# A minibinder interface on Wohlfahrtiimonas pseudouridine synthase

The binder covered a surface of Wohlfahrtiimonas pseudouridine synthase made up of an exposed strand edge, a largely hydrophobic patch beside a short helix, and loops bearing arginine and aromatic side chains. The starting design, an 81-residue minibinder, met this surface mainly with two strands, the loop between them and its first helix. All structures and binding outcomes described here were computational predictions, and none came from an assay.

Target sequence: MLDGGYAKKRIHQLFKGGKVLINGQCVCDDAIEVDGQLHEVLVDGAPFSLKQHHYYLMNKPKGVVCAVKDAMHPTVCDRLPKGVVPIGRLDRNTEGLLILTDNGQLCYRLPLPQYHVTKKYRVVVNGALTEQMVTQFMQGIEFIGGICCAPAKLDIISSSETMSEAFVTLTEGKFHQVKKMFLAVDRYVLELQRIEYGPLCLGHDLQPGQFRALTPSEVKMLWDCAQLQY

Starting binder sequence: MKRVKIEQAVFRPNGSIGKITITVDYDESDEDIEDIMERELYKLVESLTEEEAKQLHDLGVLTKEQLEEAIANIRRQREIN

Backbone model:
């Protein structure tokens, strides 16, 4: 949303009057989301300076909570600029790909099921994984207690009678979902790491606890997922 | 056992970011903070009507997904009881 010191009524009149160009196109919707790294804005033919949001990708370590502040545990926000918060949450003992931003539209939209953002996890469980379980995941696991999951993909990497490794791909984020899905097939998750979130991949260049800024291309990919125009 | 405050972000449809403070009791041997947080959240929602849960969503306390899950739980409890 633009706010360059204009009164709210004047901003609305500028949009309705066709005076606002965003990336060369006339825009009449004054509720449009913008970012200085994605949009070039002209108001009455003059450049308008936009605030740039922060976007980070973190390899979240175990033992760190997805909270703004916590007196008992370190948080994912402790070393980031004020106002930057996680998109969605990973459990304290879950590790891997976490996106953090001060863009509230992304934080609001991306976790919602209508945007169908895929998440991929690497998981280690006790005991064997079988092709029957792959089928059960695809059909939709029902939690103990009756909550039904959407179809999920289970890709078995290795399986033994004591320990197995797999990838799990899902499009929703119910509370403790991956752990509860495996409990429904009588397995316990020993390790859990998110390795993909939508079009973004963790990669090999971030050690646990490290983070980096997203590239402009990566920001555009998230905006596409959230159905935000640039 | 310690009583601590946890600050969480809440998000609104217009893109504004708010904060909520949740006060929890920790047992120092208890490492499942997410279970404690879920319990505290569901204490608020399960004691409410569906309309009150909607009001919490409108205020930005609950996301849309959290509201839908809470309403489903409220309805399930009503059918069981």
């Amino acid at each position: 949303m633009l706010d360059g010191g204009y009164a709210k009524k004047r901003i609305h009149q500028l949009f309705k009057g066709g005076k606002v160009l965003i990336n060369g196109q006339c825009v009449c919707d004054d509720a449009i989301e913008v970012d200085g790294q994605l949009h070039e804005v002209l108001v009455d033919g003059a450049p308008f300076s936009l605030k740039q949001h922060h976007y980070y990708l973190m390899n979240k370590p175990k033992g760190v909570v997805c909270a703004v502040k916590d007196a008992m545990h370190p948080t994912v926000c402790d070393r980031l600029p004020k106002g930057v918060v996680p998109i969605g949450r990973l459990d304290r003992n879950t590790e891997g790909l976490l996106i953090l931003t001060d863009n509230g539209q992304l934080c609001y939209r991306l976790p919602l099921p209508q945007y169908h953002v895929t998440k991929k996890y690497r998981v280690v469980v006790n005991g064997a994984l079988t092709e029957q379980m792959v089928t059960q995941f695809m059909q939709g696991i029902e939690f103990i207690g009756g909550i039904c999951c959407a179809p999920a993909k289970l890709d078995i990497i290795s399986s033994s009678e004591t320990m197995s490794e797999a990838f799990v791909t899902l499009t929703e984020g119910k509370f403790h979902q991956v752990k509860k899905m495996f409990l429904a097939v009588d397995r316990y998750v020993l390790e859990l790491q998110r390795i993909e979130y939508g079009p973004l991949c963790l990669g090999h260049d971030l050690q646990p606890g490290q983070f980096r800024a997203l590239t402009p291309s990566e920001v555009k990919m998230l905006w596409d997922c959230a159905q935000l125009q640039y | 056992m310690k009583r601590v405050k946890i600050e969480q972000a809440v998000f609104r449809p217009n893109g504004s970011i708010g904060k909520i403070t949740i006060t929890v009791d920790y047992d120092e041997s208890d490492e499942d903070i997410e279970d404690i947080m879920e319990r505290e959240l569901y204490k608020l929602v399960e004691s409410l009507t569906e309309e009150e849960a909607k009001q919490l969503h409108d205020l930005g306390v609950l996301t849309k997904e959290q509201l839908e899950e809470a309403i489903a739980n409220i309805r399930r409890q009503r059918e069981i009881n």

Each variant was built on, and compared with, the best design up to that point, called the template. All substitutions were in the binder.

## The helices and the arginine-bearing loop

The first variant combined E34→D, Q55→F and V61→R, and was computed to bind much more tightly than the starting design. In helix 1, the shorter D34 kept the glutamate's contacts with target D91, R92 and F175 and added a salt bridge to target R89. In helix 2, Q55 had made no steady contact, whereas F55 lay against target Y108 and L112, a nonpolar surface suited to an aromatic ring. Binder L59 also gained contact with target P111 and L112. The loop residue R61, unlike the valine, approached target R89, bringing like charges together. No single substitution could be credited, and all three were carried forward.

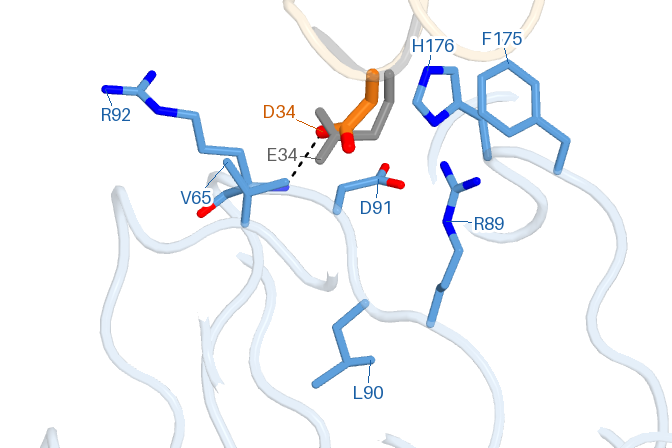
E34→D beside target R89, D91, R92 and F175, with the old side chain in gray, the new one in orange and target residues in blue. Throughout, dashed lines are the polar contacts of just the one model drawn; the text counts only contacts that most of the models share.

## The first strand and the third helix

The I6→T variant was predicted to leave the binder better able to bind the target. In strand 1, I6 had simply rested against target D70. Threonine kept that contact and added hydrogen bonds to D70 and the backbone of target K69, while binder K5 gained a backbone hydrogen bond with target A71. A small hydroxyl-bearing residue probably suited this polar edge better than a hydrocarbon, despite some contacts lost at binder Q8 and I33. T6 entered the template.

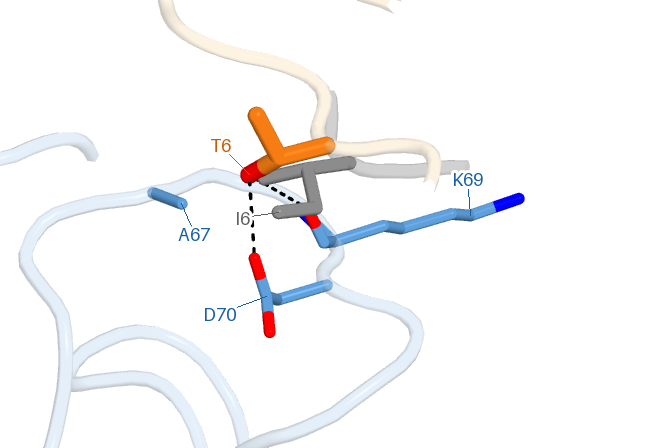
I6→T beside target A67, K69 and D70.

The modelled outcome of A72→K, in helix 3, was a large loss of engagement. Neither alanine nor lysine made steady contact with the target, and the small shifts around binder I33 and D34 did not explain the result. The template kept A72.

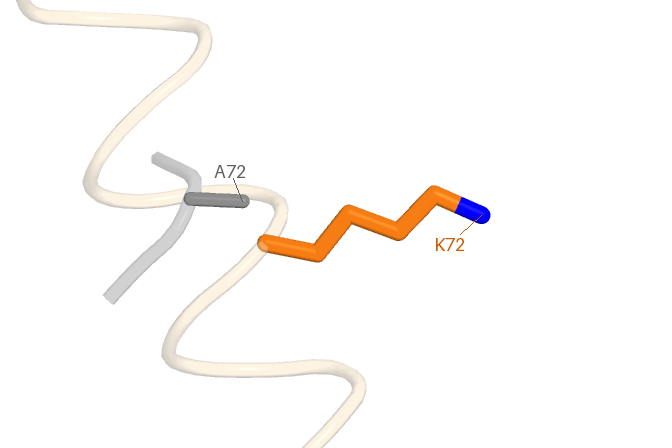
A72→K, with no target residue near enough to be drawn.

Once F11→Y was made in strand 1, the predicted interaction was severely undermined. F11 had sat among target V85, C107 and Y108. Tyrosine kept these contacts and even added a hydrogen bond to the backbone of target P86. The cost of placing a hydroxyl in a mostly nonpolar site may have exceeded what that bond returned. F11 was retained.

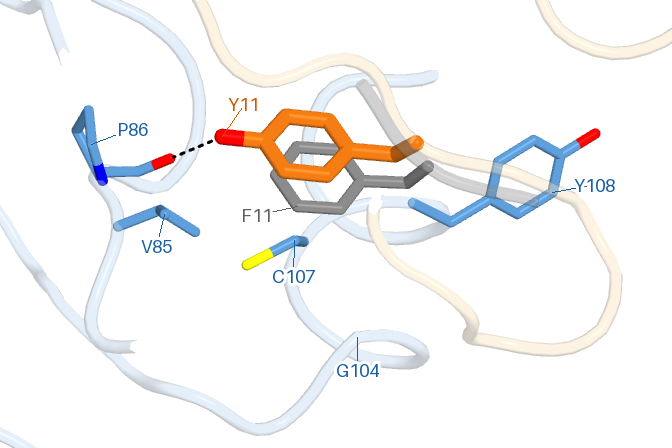
F11→Y among target V85, P86, C107 and Y108.

For K5→E, A9→P and F11→Y together, all in strand 1, much weaker binding was computed. E5 preserved the backbone bond to target A71, P9 touched target V68 in addition to alanine's partner V85, and Y11 again bonded to target P86. Binder T6 lost its packing against target D70. Proline lacks a backbone NH and generally fits strands poorly, but its role could not be separated here, especially as F11→Y had been damaging alone. The template was unchanged.

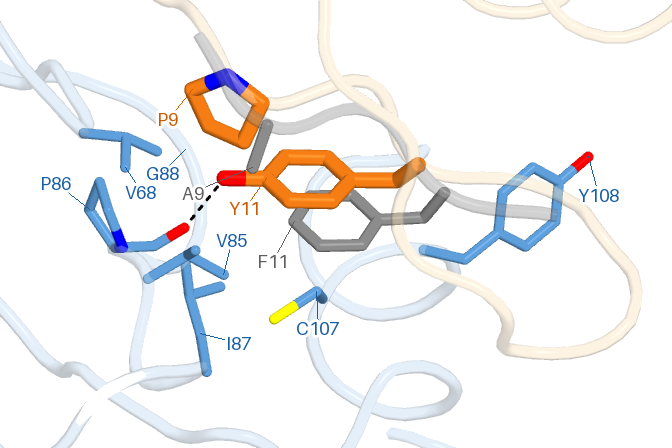
F11→Y and A9→P with target V68, V85, P86, C107 and Y108.

The K5→E variant on its own was expected to leave the binder far less able to bind. Lysine and glutamate made the same backbone bond to target A71, so direct contacts offered no explanation. The charge reversal might have disturbed the electrostatics of an already acidic binder. K5 stayed.

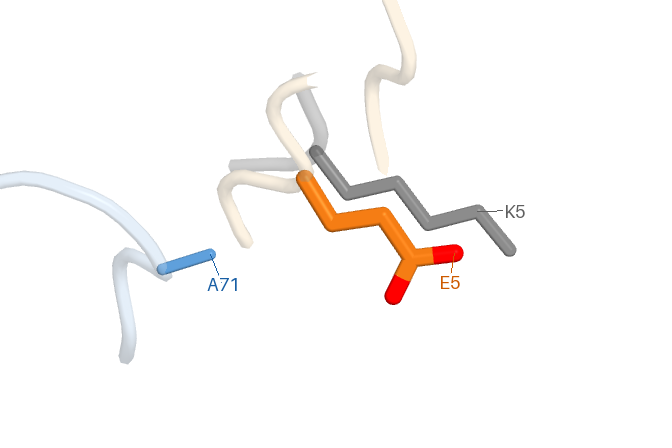
K5→E beside target A71.

## The second strand and second helix

The predicted outcome of combining K19→F, E51→D and D58→E was a large loss. In strand 2, F19 reached target V68, where the lysine had made no steady contact. In helix 2, position 51 stayed off the target with either residue, and E58 settled against target L112, which D58 had only grazed along with P113. The added contacts did not account for the loss, and none of the substitutions was kept.

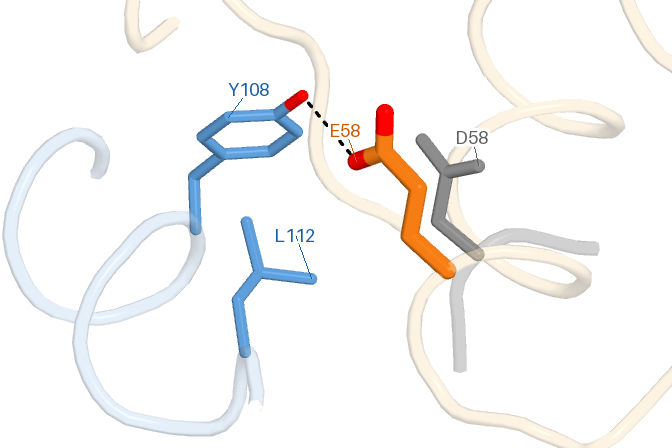
D58→E in the combined variant, with target Y108 and L112.

With D58→E alone, the modelled interaction was weakened, though less severely. The longer side chain again lay against target L112, possibly pressing a charged group onto a nonpolar surface. The milder loss suggested that K19→F, E51→D or both had added to the damage in the preceding variant. The template kept D58.

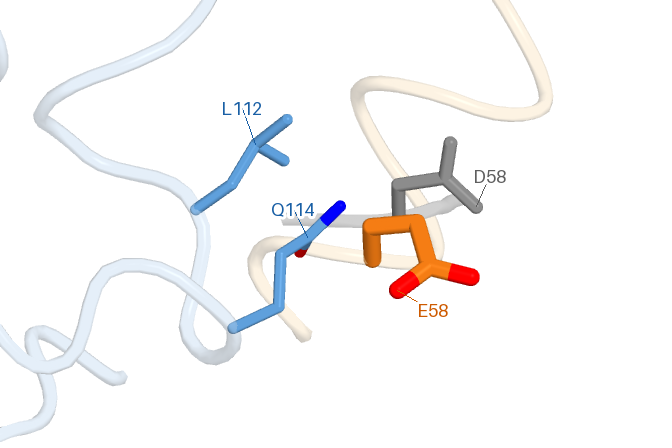
D58→E alone, with target L112 and Q114.

## The strand pair, its loop and the first helix

The computed effect of Q8→M was greatly reduced engagement relative to the template. In strand 1, Q8 had touched target A67, whereas methionine lay against target R89. Binder T6 also lost its hydrogen bond to the backbone of target K69, so the substitution may have loosened the polar contacts along the strand edge. It was not adopted.

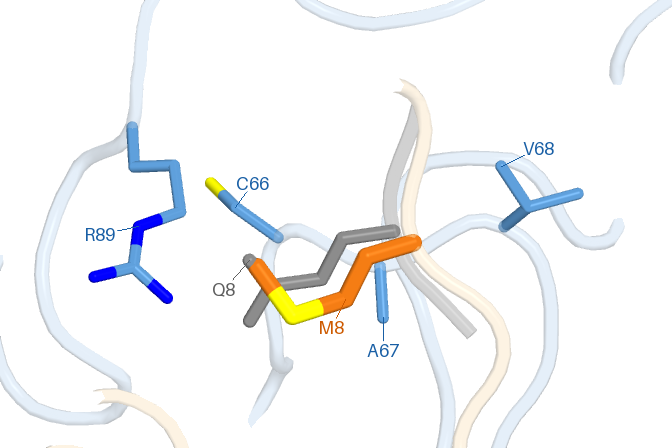
Q8→M with target C66, A67, V68 and R89.

For G15→Y, D35→M and E38→Y, much weaker binding was predicted. At the start of strand 2, where glycine had hardly reached the target, Y15 contacted target Q105, Y108 and R109 and hydrogen-bonded to R109. In helix 1, M35 made fuller contact with target F175 than the aspartate had, while Y38 kept its contact with F175 but gave up the salt bridge that E38 made with target R89. The binder shifted, losing the backbone hydrogen bonds from its P13 and N14 to target Q105 and the contact between its F55 and target L112. The added bulk may have displaced it, although no one substitution could be blamed. The template stood.

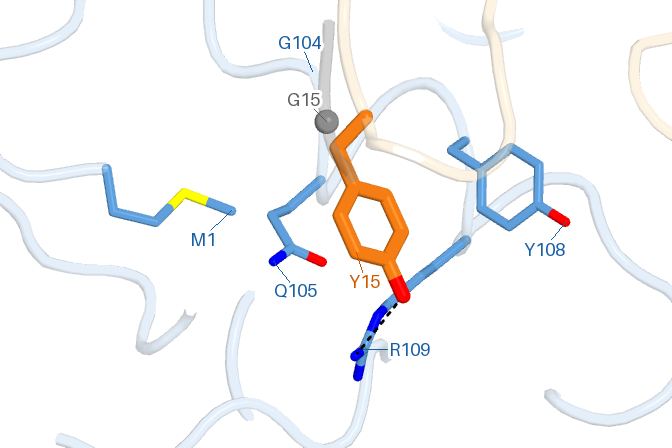
G15→Y with target G104, Q105, Y108 and R109.

The variant carrying P13→Q, I33→E and D35→R was expected to be far less able to bind. In the loop, Q13 reproduced proline's backbone bond to target Q105 and its contact with Y108. In helix 1, I33 had brushed target M72 and D35 had brushed target F175 and H176, but neither replacement held a steady contact. The salt bridge between binder E38 and target R89 disappeared again. That loss, or a more flexible loop, could have contributed. All three substitutions were discarded.

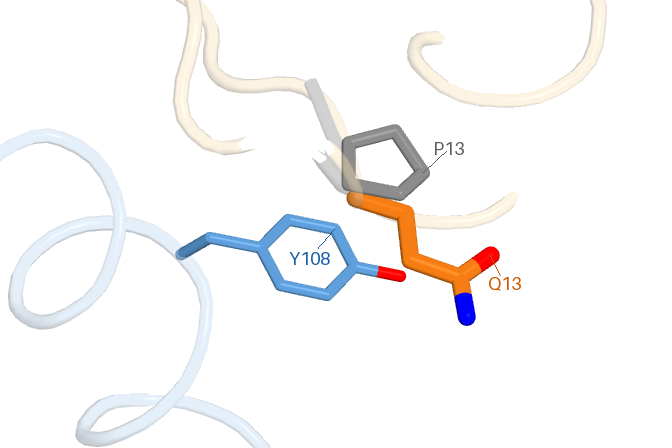
P13→Q beside target Y108.

## The helical contacts and the strand edge

The predicted outcome of L59→T, in helix 2, was an improvement. Both residues contacted target P111, while elsewhere binder I17 gained contact with target V85 and binder D34 with target R92. The smaller, more polar side chain may have let the binder settle differently, but the local contact alone did not explain the gain. T59 was carried forward.

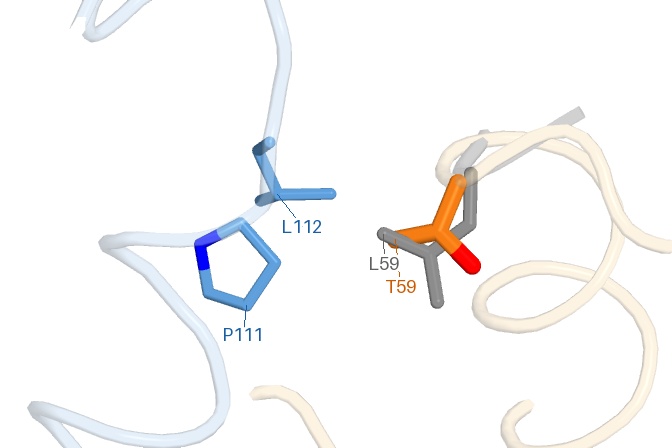
L59→T beside target P111 and L112.

Once D34→E was made, restoring the starting residue, the modelled interaction remained about as in the template. Both acids lay against target R92 and formed a salt bridge with it. Side-chain length therefore seemed to matter little in this background, which hinted that the first variant's gain had owed more to its other substitutions. The template kept D34.

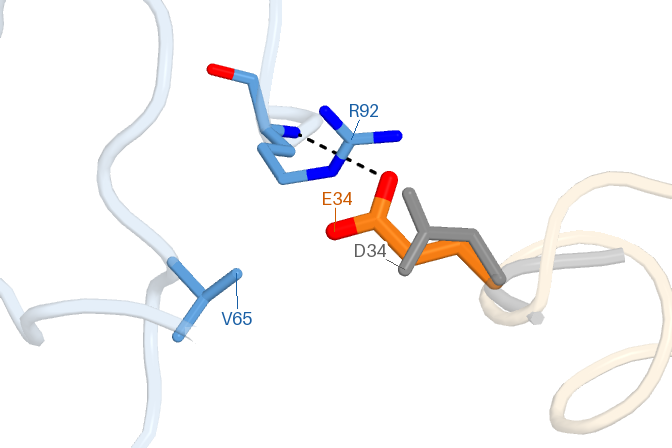
D34→E with target V65 and R92.

The computed effect of E7→Y, A9→T and D34→Q was sharply reduced engagement. In the template, E7 paired through its backbone with target V68 and K69, A9 touched target V85, and D34 formed the salt bridge to target R92. The variant could not be placed reliably on the target, so its contacts were unknown. Crowding along the strand and loss of the charge were both plausible causes. None of the substitutions was retained.

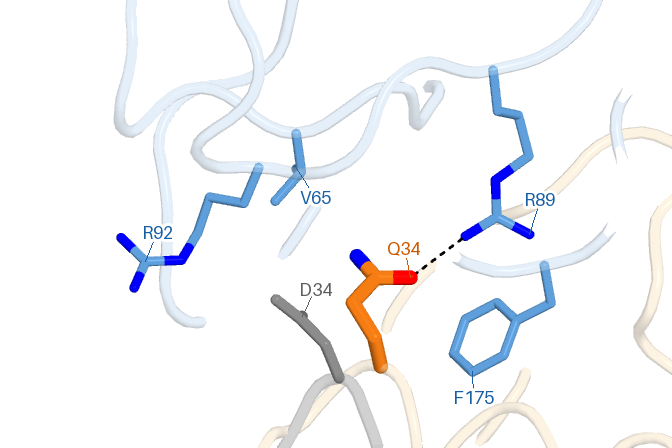
D34→Q with target V65, R89, R92 and F175.

For E38→F, in helix 1, weaker binding was computed. Phenylalanine maintained contact with target F175 but could not replace the salt bridge to target R89. Binder D32 also lost its salt bridge to target R92, and binder I17 its contacts with target V85 and D102. As the earlier variant containing E38→Y had suggested, an acid appeared more useful here than an aromatic ring. E38 was kept.

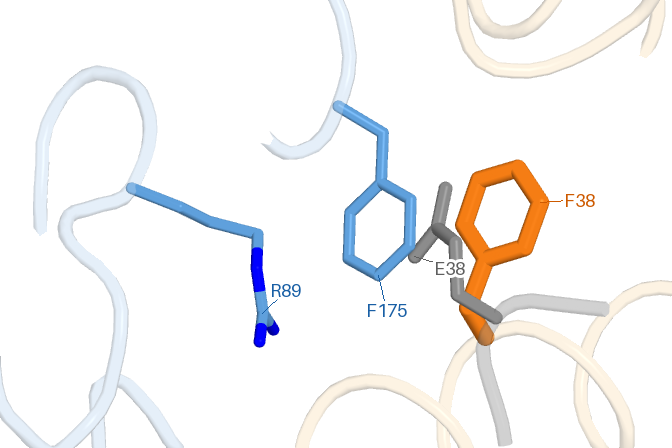
E38→F with target R89 and F175.

## The complete interface

The best design overall carried I6→T, E34→D, Q55→F, L59→T and V61→R. It was predicted to bind far better than the starting design, and its interface was modelled with confidence.

Final binder sequence: MKRVKTEQAVFRPNGSIGKITITVDYDESDEDIDDIMERELYKLVESLTEEEAKFLHDTGRLTKEQLEEAIANIRRQREIN

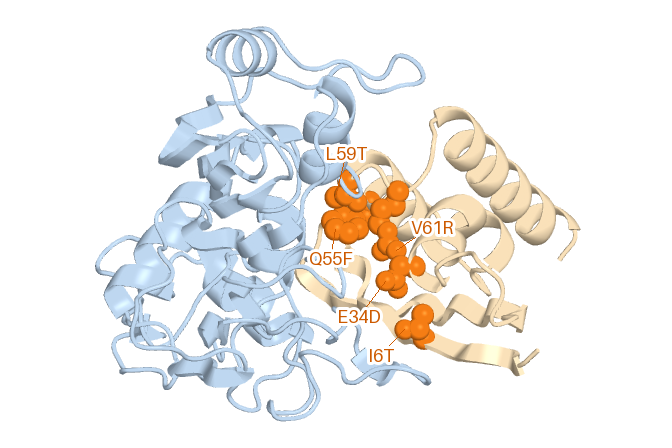
The whole final complex, with the target in pale blue, the binder in pale orange and side chains that differ from the start as orange spheres.

The predictions favored a binder strand paired with the target backbone at V68, K69 and A71, with a small hydrogen-bonding residue, T6, facing target D70. On the patch around target V85 and Y108, they favored the nonpolar binder residues A9, F11 and I17. Binder F55 extended this contact to target L112, although it was never tested alone, and threonine was preferred to leucine at binder position 59. Opposite target R89 and R92, the favored design presented acids at positions 32, 34 and 38, with either aspartate or glutamate serving at 34.

In the binder, the predictions disfavored a ring hydroxyl at position 11, methionine at 8, a longer acid at 58 and an aromatic residue at 38. They also disfavored glutamate at 5 and lysine at 72, for reasons the contacts did not reveal. Added contacts did not by themselves bring tighter predicted binding, particularly when the strand-edge hydrogen bond from T6 or the salt bridge from E38 was lost.